Client: The target is a DUF4926 domain-containing protein from Cyanophyceae.

Target sequence: MSAQFPLFSQVVLAQDLPRYGLKRGSVATVVEYYPMPNLEEDGYSLEGFNIPEVTIEVSASQIMSLQQWQNCIIEANSHN

Starting minibinder: GLPITEEDFERLAELARTGKLDEAKDLFREIRRALLRAKLRLHQAREAGDEFAEEMFESDVEFLEERIEAFLENVGIPEVFEPQEMFRAWREQQ

Predicted starting complex, target first:
């Protein structure tokens, strides 16, 4: 399978990551792709979270593209 | 300076040889993180047209990739360090 999120592209957290104090909407850069077999979600390593600076591993469903994030904002505004 | 040196690879090989696999995986994770950061910095240097930084980070990436490959070729259990298995382990810690 090919990567949904290209290396070195920016992605957005789709959910909070409380262990790191990171919020949904936080932006990071993809630095590695882990194609997973069978029914497992693909994985990614992320860099660029500031304070503290970390590399974290996430499943594909824990992130979204910048476009997907913008769509979420538009939908939230129409809901309000 | 690169935070990973030849001494780290020597320690990795010793940990794997003596069966200290949890410690070996932790060190391998740190080595992989250094590689991923070097690759990001190389990408950024290329985007910026910074030829000095590009040459530096290319050297860093090459050093790390060559030593990782050599480690995997010589360790008796390279499947323990396969990226998919390492990702599963690292994700569970998060």

Consultant: All structures and binding outcomes here are computed predictions, not measurements.

Client: Would you expect aspartate in place of Glu82 to loosen the binder's hold?

Consultant: No, the predicted hold is about the same. Neither side chain makes lasting contact with the target from this loop. The starting sequence remains the working design.

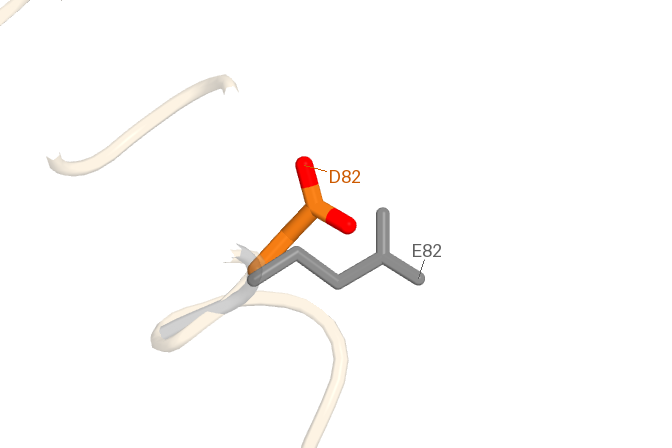
Aspartate (orange) in place of Glu82 (gray), with no target residue (blue elsewhere) near enough to draw. In every panel, a dashed line is a polar contact in that particular model; the text counts only contacts that most of the models share.

Client: What is the impact of serine in place of Arg33?

Consultant: Predicted binding strength increases. In the binder's second helix, arginine lies against the target's Thr55 and hydrogen-bonds to its backbone. Serine bonds to the threonine's side chain instead, suggesting that a small polar residue fits better. This mutant becomes the working design.

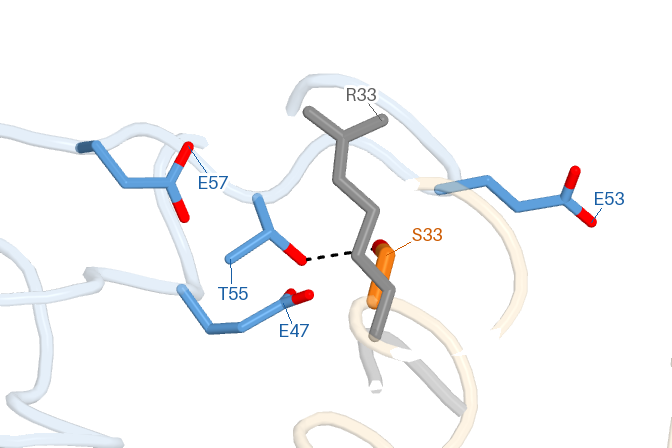
Serine in place of Arg33, with target Glu47, Glu53, Thr55 and Glu57.

Client: Does glutamine in place of Arg67 compromise recognition of the target?

Consultant: No, modelled recognition is essentially unaffected. Neither residue engages the target steadily from the third helix, and Arg67 stays.

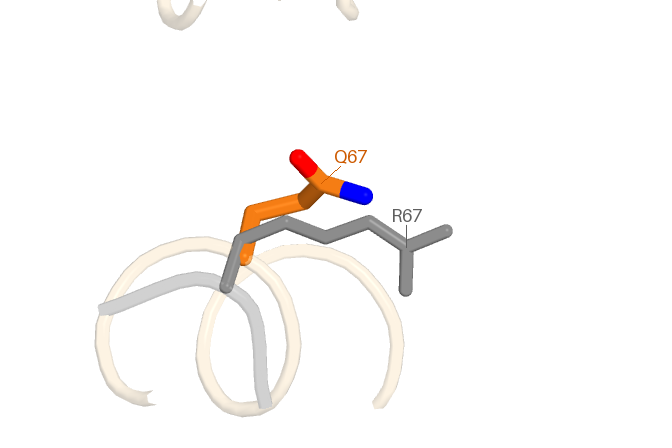
Glutamine in place of Arg67, with no target residue nearby.

Client: Does glutamate in place of Leu36 weaken or strengthen the association?

Consultant: It weakens the predicted association. This second-helix leucine rests against the target's Val31 and Glu32. Glutamate keeps those contacts and adds a hydrogen bond to target Tyr34, but brings negative charge beside Glu32, which probably outweighs the gain.

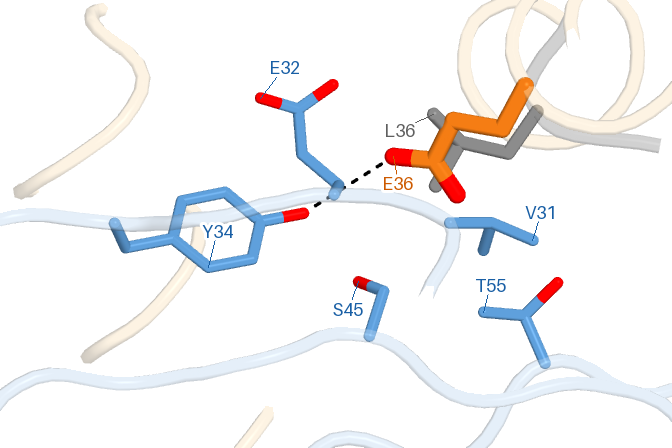
Glutamate in place of Leu36, with target Val31, Glu32 and Tyr34.

Client: Briefly, how does lysine in place of the binder's Arg32 change binding?

Consultant: It leaves predicted binding much as it is. Either residue forms a salt bridge from the second helix to the target's Glu32, so the positive charge seems sufficient. Arginine is retained.

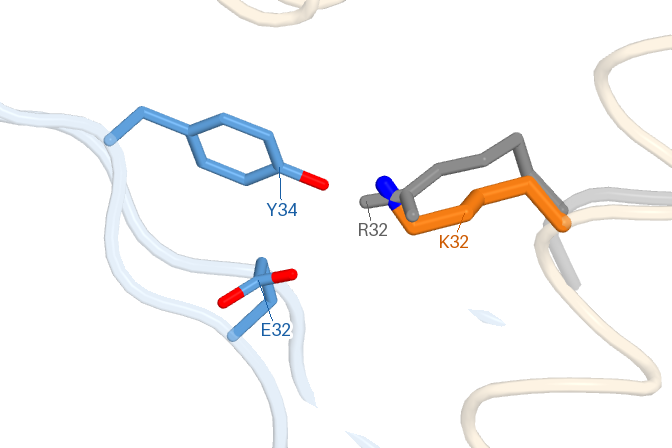
Lysine in place of Arg32, with target Glu32 and Tyr34.

Client: Would you expect leucine in place of Ser33 to loosen the hold?

Consultant: Yes, the modelled hold loosens. Leucine touches the target's Thr55, but its side chain cannot supply serine's hydrogen bond. That loss, or the added bulk, may be responsible.

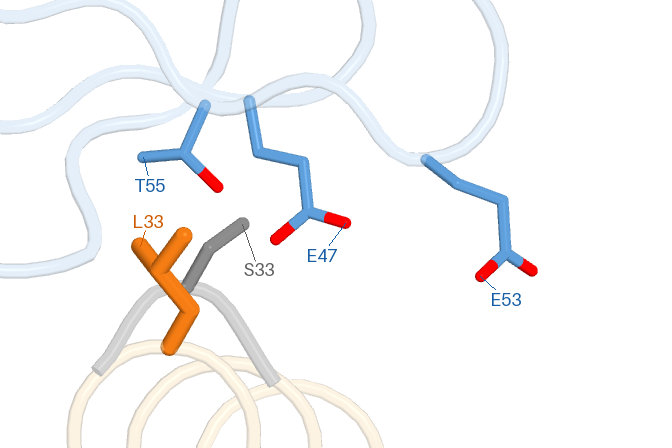
Leucine in place of Ser33, with target Glu47, Glu53 and Thr55.

Client: What does valine in place of Leu40 do to binding strength?

Consultant: Computed binding strength decreases. From the second helix, leucine meets the target's Thr29 and Val31, whereas the shorter valine meets Phe8 and Val31. The salt bridge to target Glu47 also passes from binder Arg37 to Arg41, so the helix may sit less comfortably.

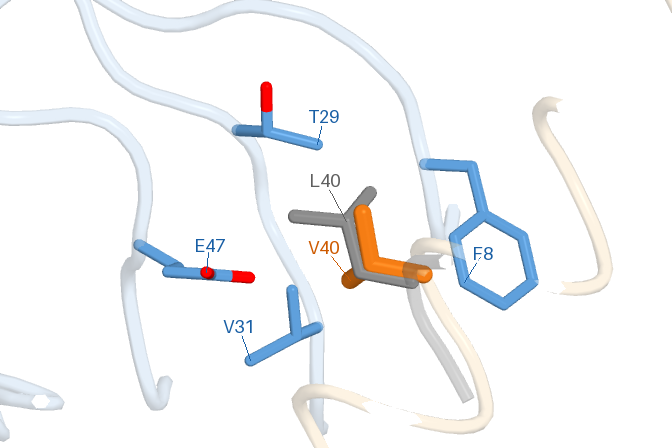
Valine in place of Leu40, with target Phe8, Thr29, Val31 and Glu47.

Client: Does histidine in place of Leu36 compromise recognition?

Consultant: Yes, predicted recognition suffers, although histidine still lies against the target's Val31 and Glu32. Taken with the glutamate mutant, this suggests that the site prefers a nonpolar side chain.

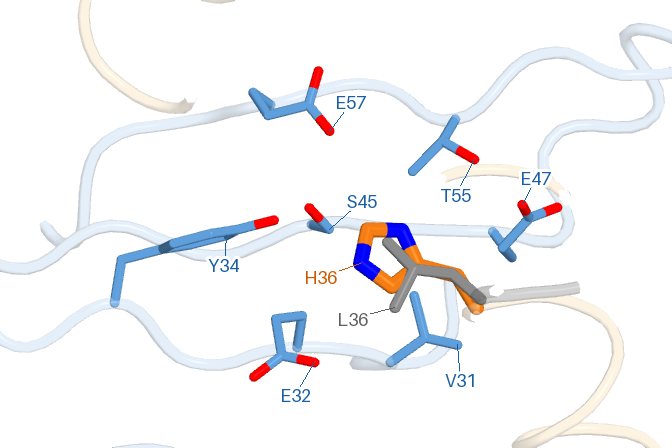
Histidine in place of Leu36, with target Val31, Glu32 and surrounding residues.

Client: Does glutamate in place of Arg37 weaken or strengthen the association?

Consultant: It is predicted to weaken it. This second-helix arginine forms a salt bridge with the target's Glu47 and a hydrogen bond to the backbone of its Glu53. Glutamate loses both and probably repels Glu47.

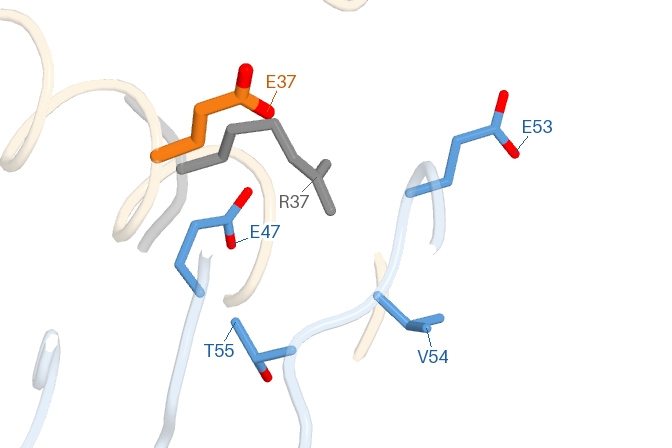
Glutamate in place of Arg37, with target Glu47, Glu53, Val54 and Thr55.

Client: How does lysine in place of Arg37 change binding?

Consultant: Expected binding hardly changes. Lysine lies along the target's Glu47 and Val54 without arginine's salt bridge or hydrogen bond. Those bonds may therefore matter less than a charge compatible with this acidic patch. The working design keeps arginine.

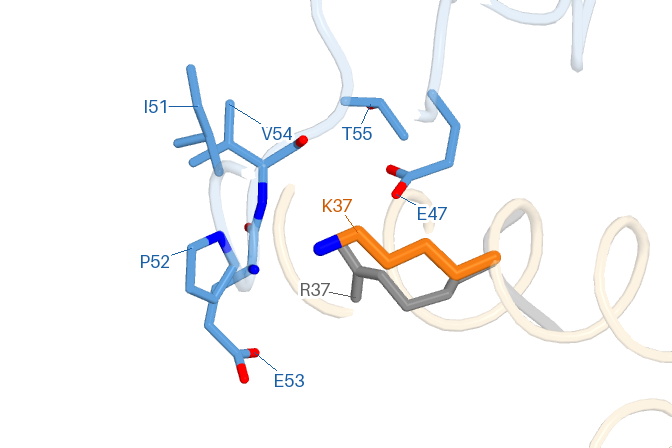
Lysine in place of Arg37, with target Glu47, Glu53 and Val54.

Client: Would you expect leucine in place of Gln93 to loosen the hold?

Consultant: No, the predicted hold tightens. In the binder's terminal loop, glutamine's backbone hydrogen-bonds to the target's Arg19, while leucine has no lasting contact. However, neighbouring binder Glu92 now touches target Leu17, forms a salt bridge with Arg19 and hydrogen-bonds to Tyr20. The benefit may come indirectly from a repositioned loop. The mutation joins Ser33 in the working design.

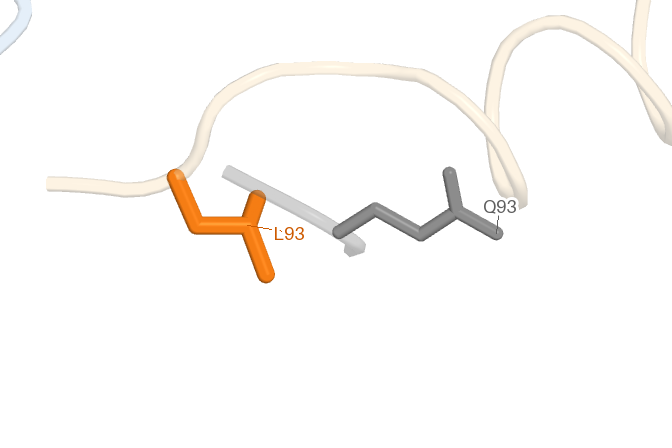
Leucine in place of Gln93, with the old binder overlaid on the new pose and no target residue close enough to draw.

Client: What is the impact of leucine in place of His43?

Consultant: Predicted binding strength falls sharply. Both residues meet the target's Phe8 from the second helix, so that contact alone does not explain it. A flat ring may suit Phe8 better, and binder Glu92 also loses its contacts with target Leu17, Arg19 and Tyr20.

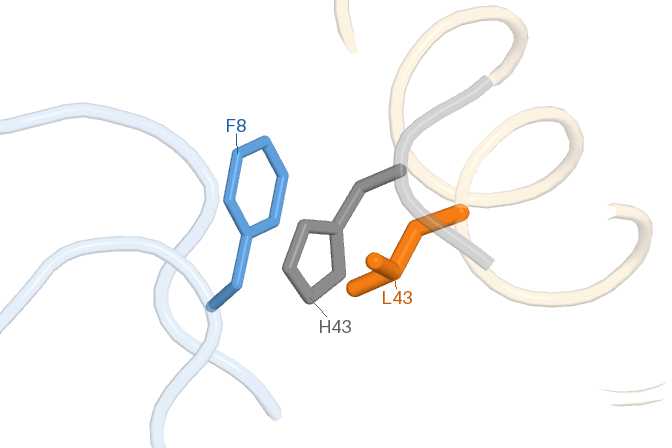
Leucine in place of His43, with target Phe8.

Client: Does phenylalanine in place of His43 compromise recognition?

Consultant: No, computed recognition is about the same. Phenylalanine also rests against the target's Phe8, supporting the idea that an aromatic ring matters more here than hydrophobicity alone. Histidine stays.

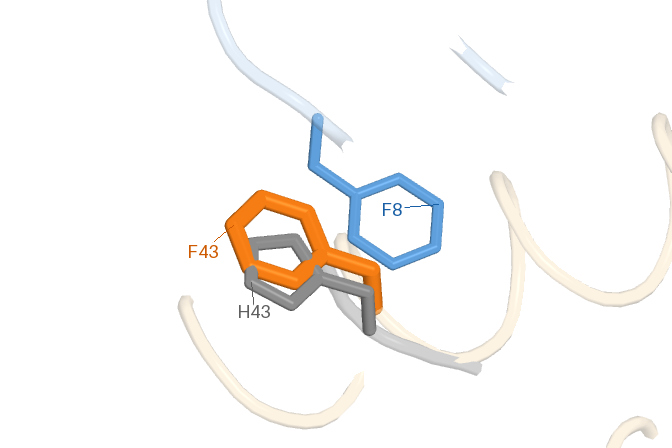
Phenylalanine in place of His43, with target Phe8.

Client: Does threonine in place of Arg29 weaken or strengthen the association?

Consultant: It greatly weakens the modelled association. Despite lying near the target's positive Arg19, this second-helix arginine forms a salt bridge with target Glu57. The short, neutral threonine makes no steady contact, and binder Glu92 again loses its partners. The bridge may help anchor this region.

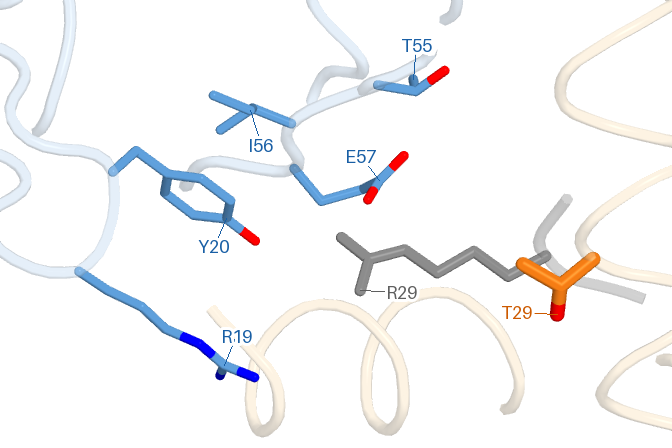
Threonine in place of Arg29, with target Arg19, Tyr20 and Glu57.

Client: How does isoleucine in place of Glu30 change binding?

Consultant: It boosts predicted binding. Glutamate has no stable target partner from this second-helix position, whereas isoleucine leans against the target's Glu53. Binder Arg29 and Ser33 also gain contact with target Val54, and Ser33 bonds to the backbone of Thr55. Removing negative charge near an acidic loop plausibly lets the helix settle closer. This mutation is carried forward.

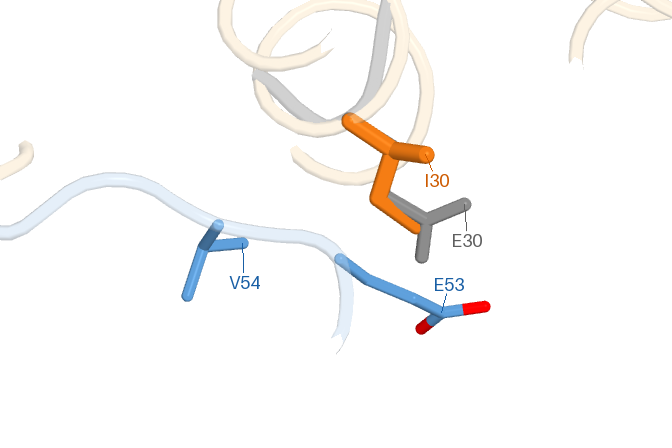
Isoleucine in place of Glu30, with target Glu53 and Val54.

Client: Would you expect arginine back in place of Ser33 to loosen the hold?

Consultant: Yes, the predicted hold loosens greatly. Arginine still bonds to the backbone of the target's Thr55, but loses serine's bond to that side chain and its contact with Val54. Binder Arg29, Ile30 and Leu36 also lose packing against this target loop, suggesting that arginine's bulk disrupts a close fit.

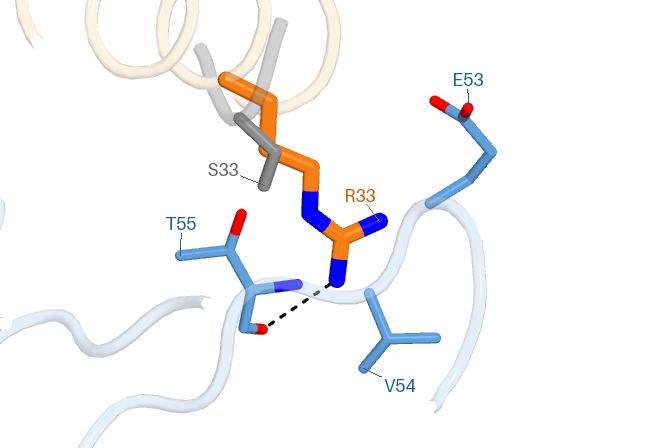
Arginine in place of Ser33, with target Glu53, Val54 and Thr55.

Client: Which design is best overall?

Consultant: The one with serine in place of Arg33, leucine in place of Gln93 and isoleucine in place of Glu30. It is predicted to bind far better than the starting design, with a confidently modelled interface.

Final sequence: GLPITEEDFERLAELARTGKLDEAKDLFRIIRSALLRAKLRLHQAREAGDEFAEEMFESDVEFLEERIEAFLENVGIPEVFEPQEMFRAWRELQ

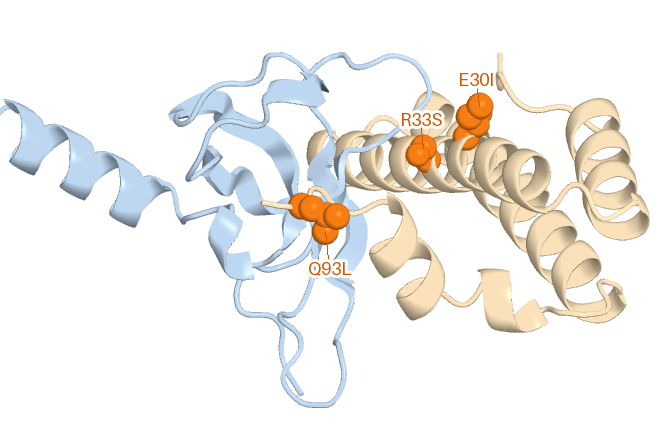
The final complex, with the target pale blue, the binder pale orange and the mutated side chains as orange spheres.

Client: What does this target want from a binder?

Consultant: The predictions favor a second helix that meets the target's acidic residues with positive charge: binder Arg29 for target Glu57, and arginine or lysine at binder positions 32 and 37, facing Glu32 and Glu47. They favor leucines at 36 and 40 over target Val31, and an aromatic ring at 43 against target Phe8. Beside the target's loop from Glu53 to Thr55, they prefer the binder's small, hydrogen-bonding Ser33 and nonpolar Ile30.

Binder Leu93 seems to help indirectly, through Glu92. In the fourth helix, binder Pro83, Gln84, Phe87, Arg88 and Trp90 cover the target around Tyr34, Met36 and Glu57, though no mutant tests their preferences.

The predictions argue against glutamate at binder positions 36 and 37, histidine at 36, bulk at 33, shortening 29 to threonine or 40 to valine, and exchanging the ring at 43 for leucine.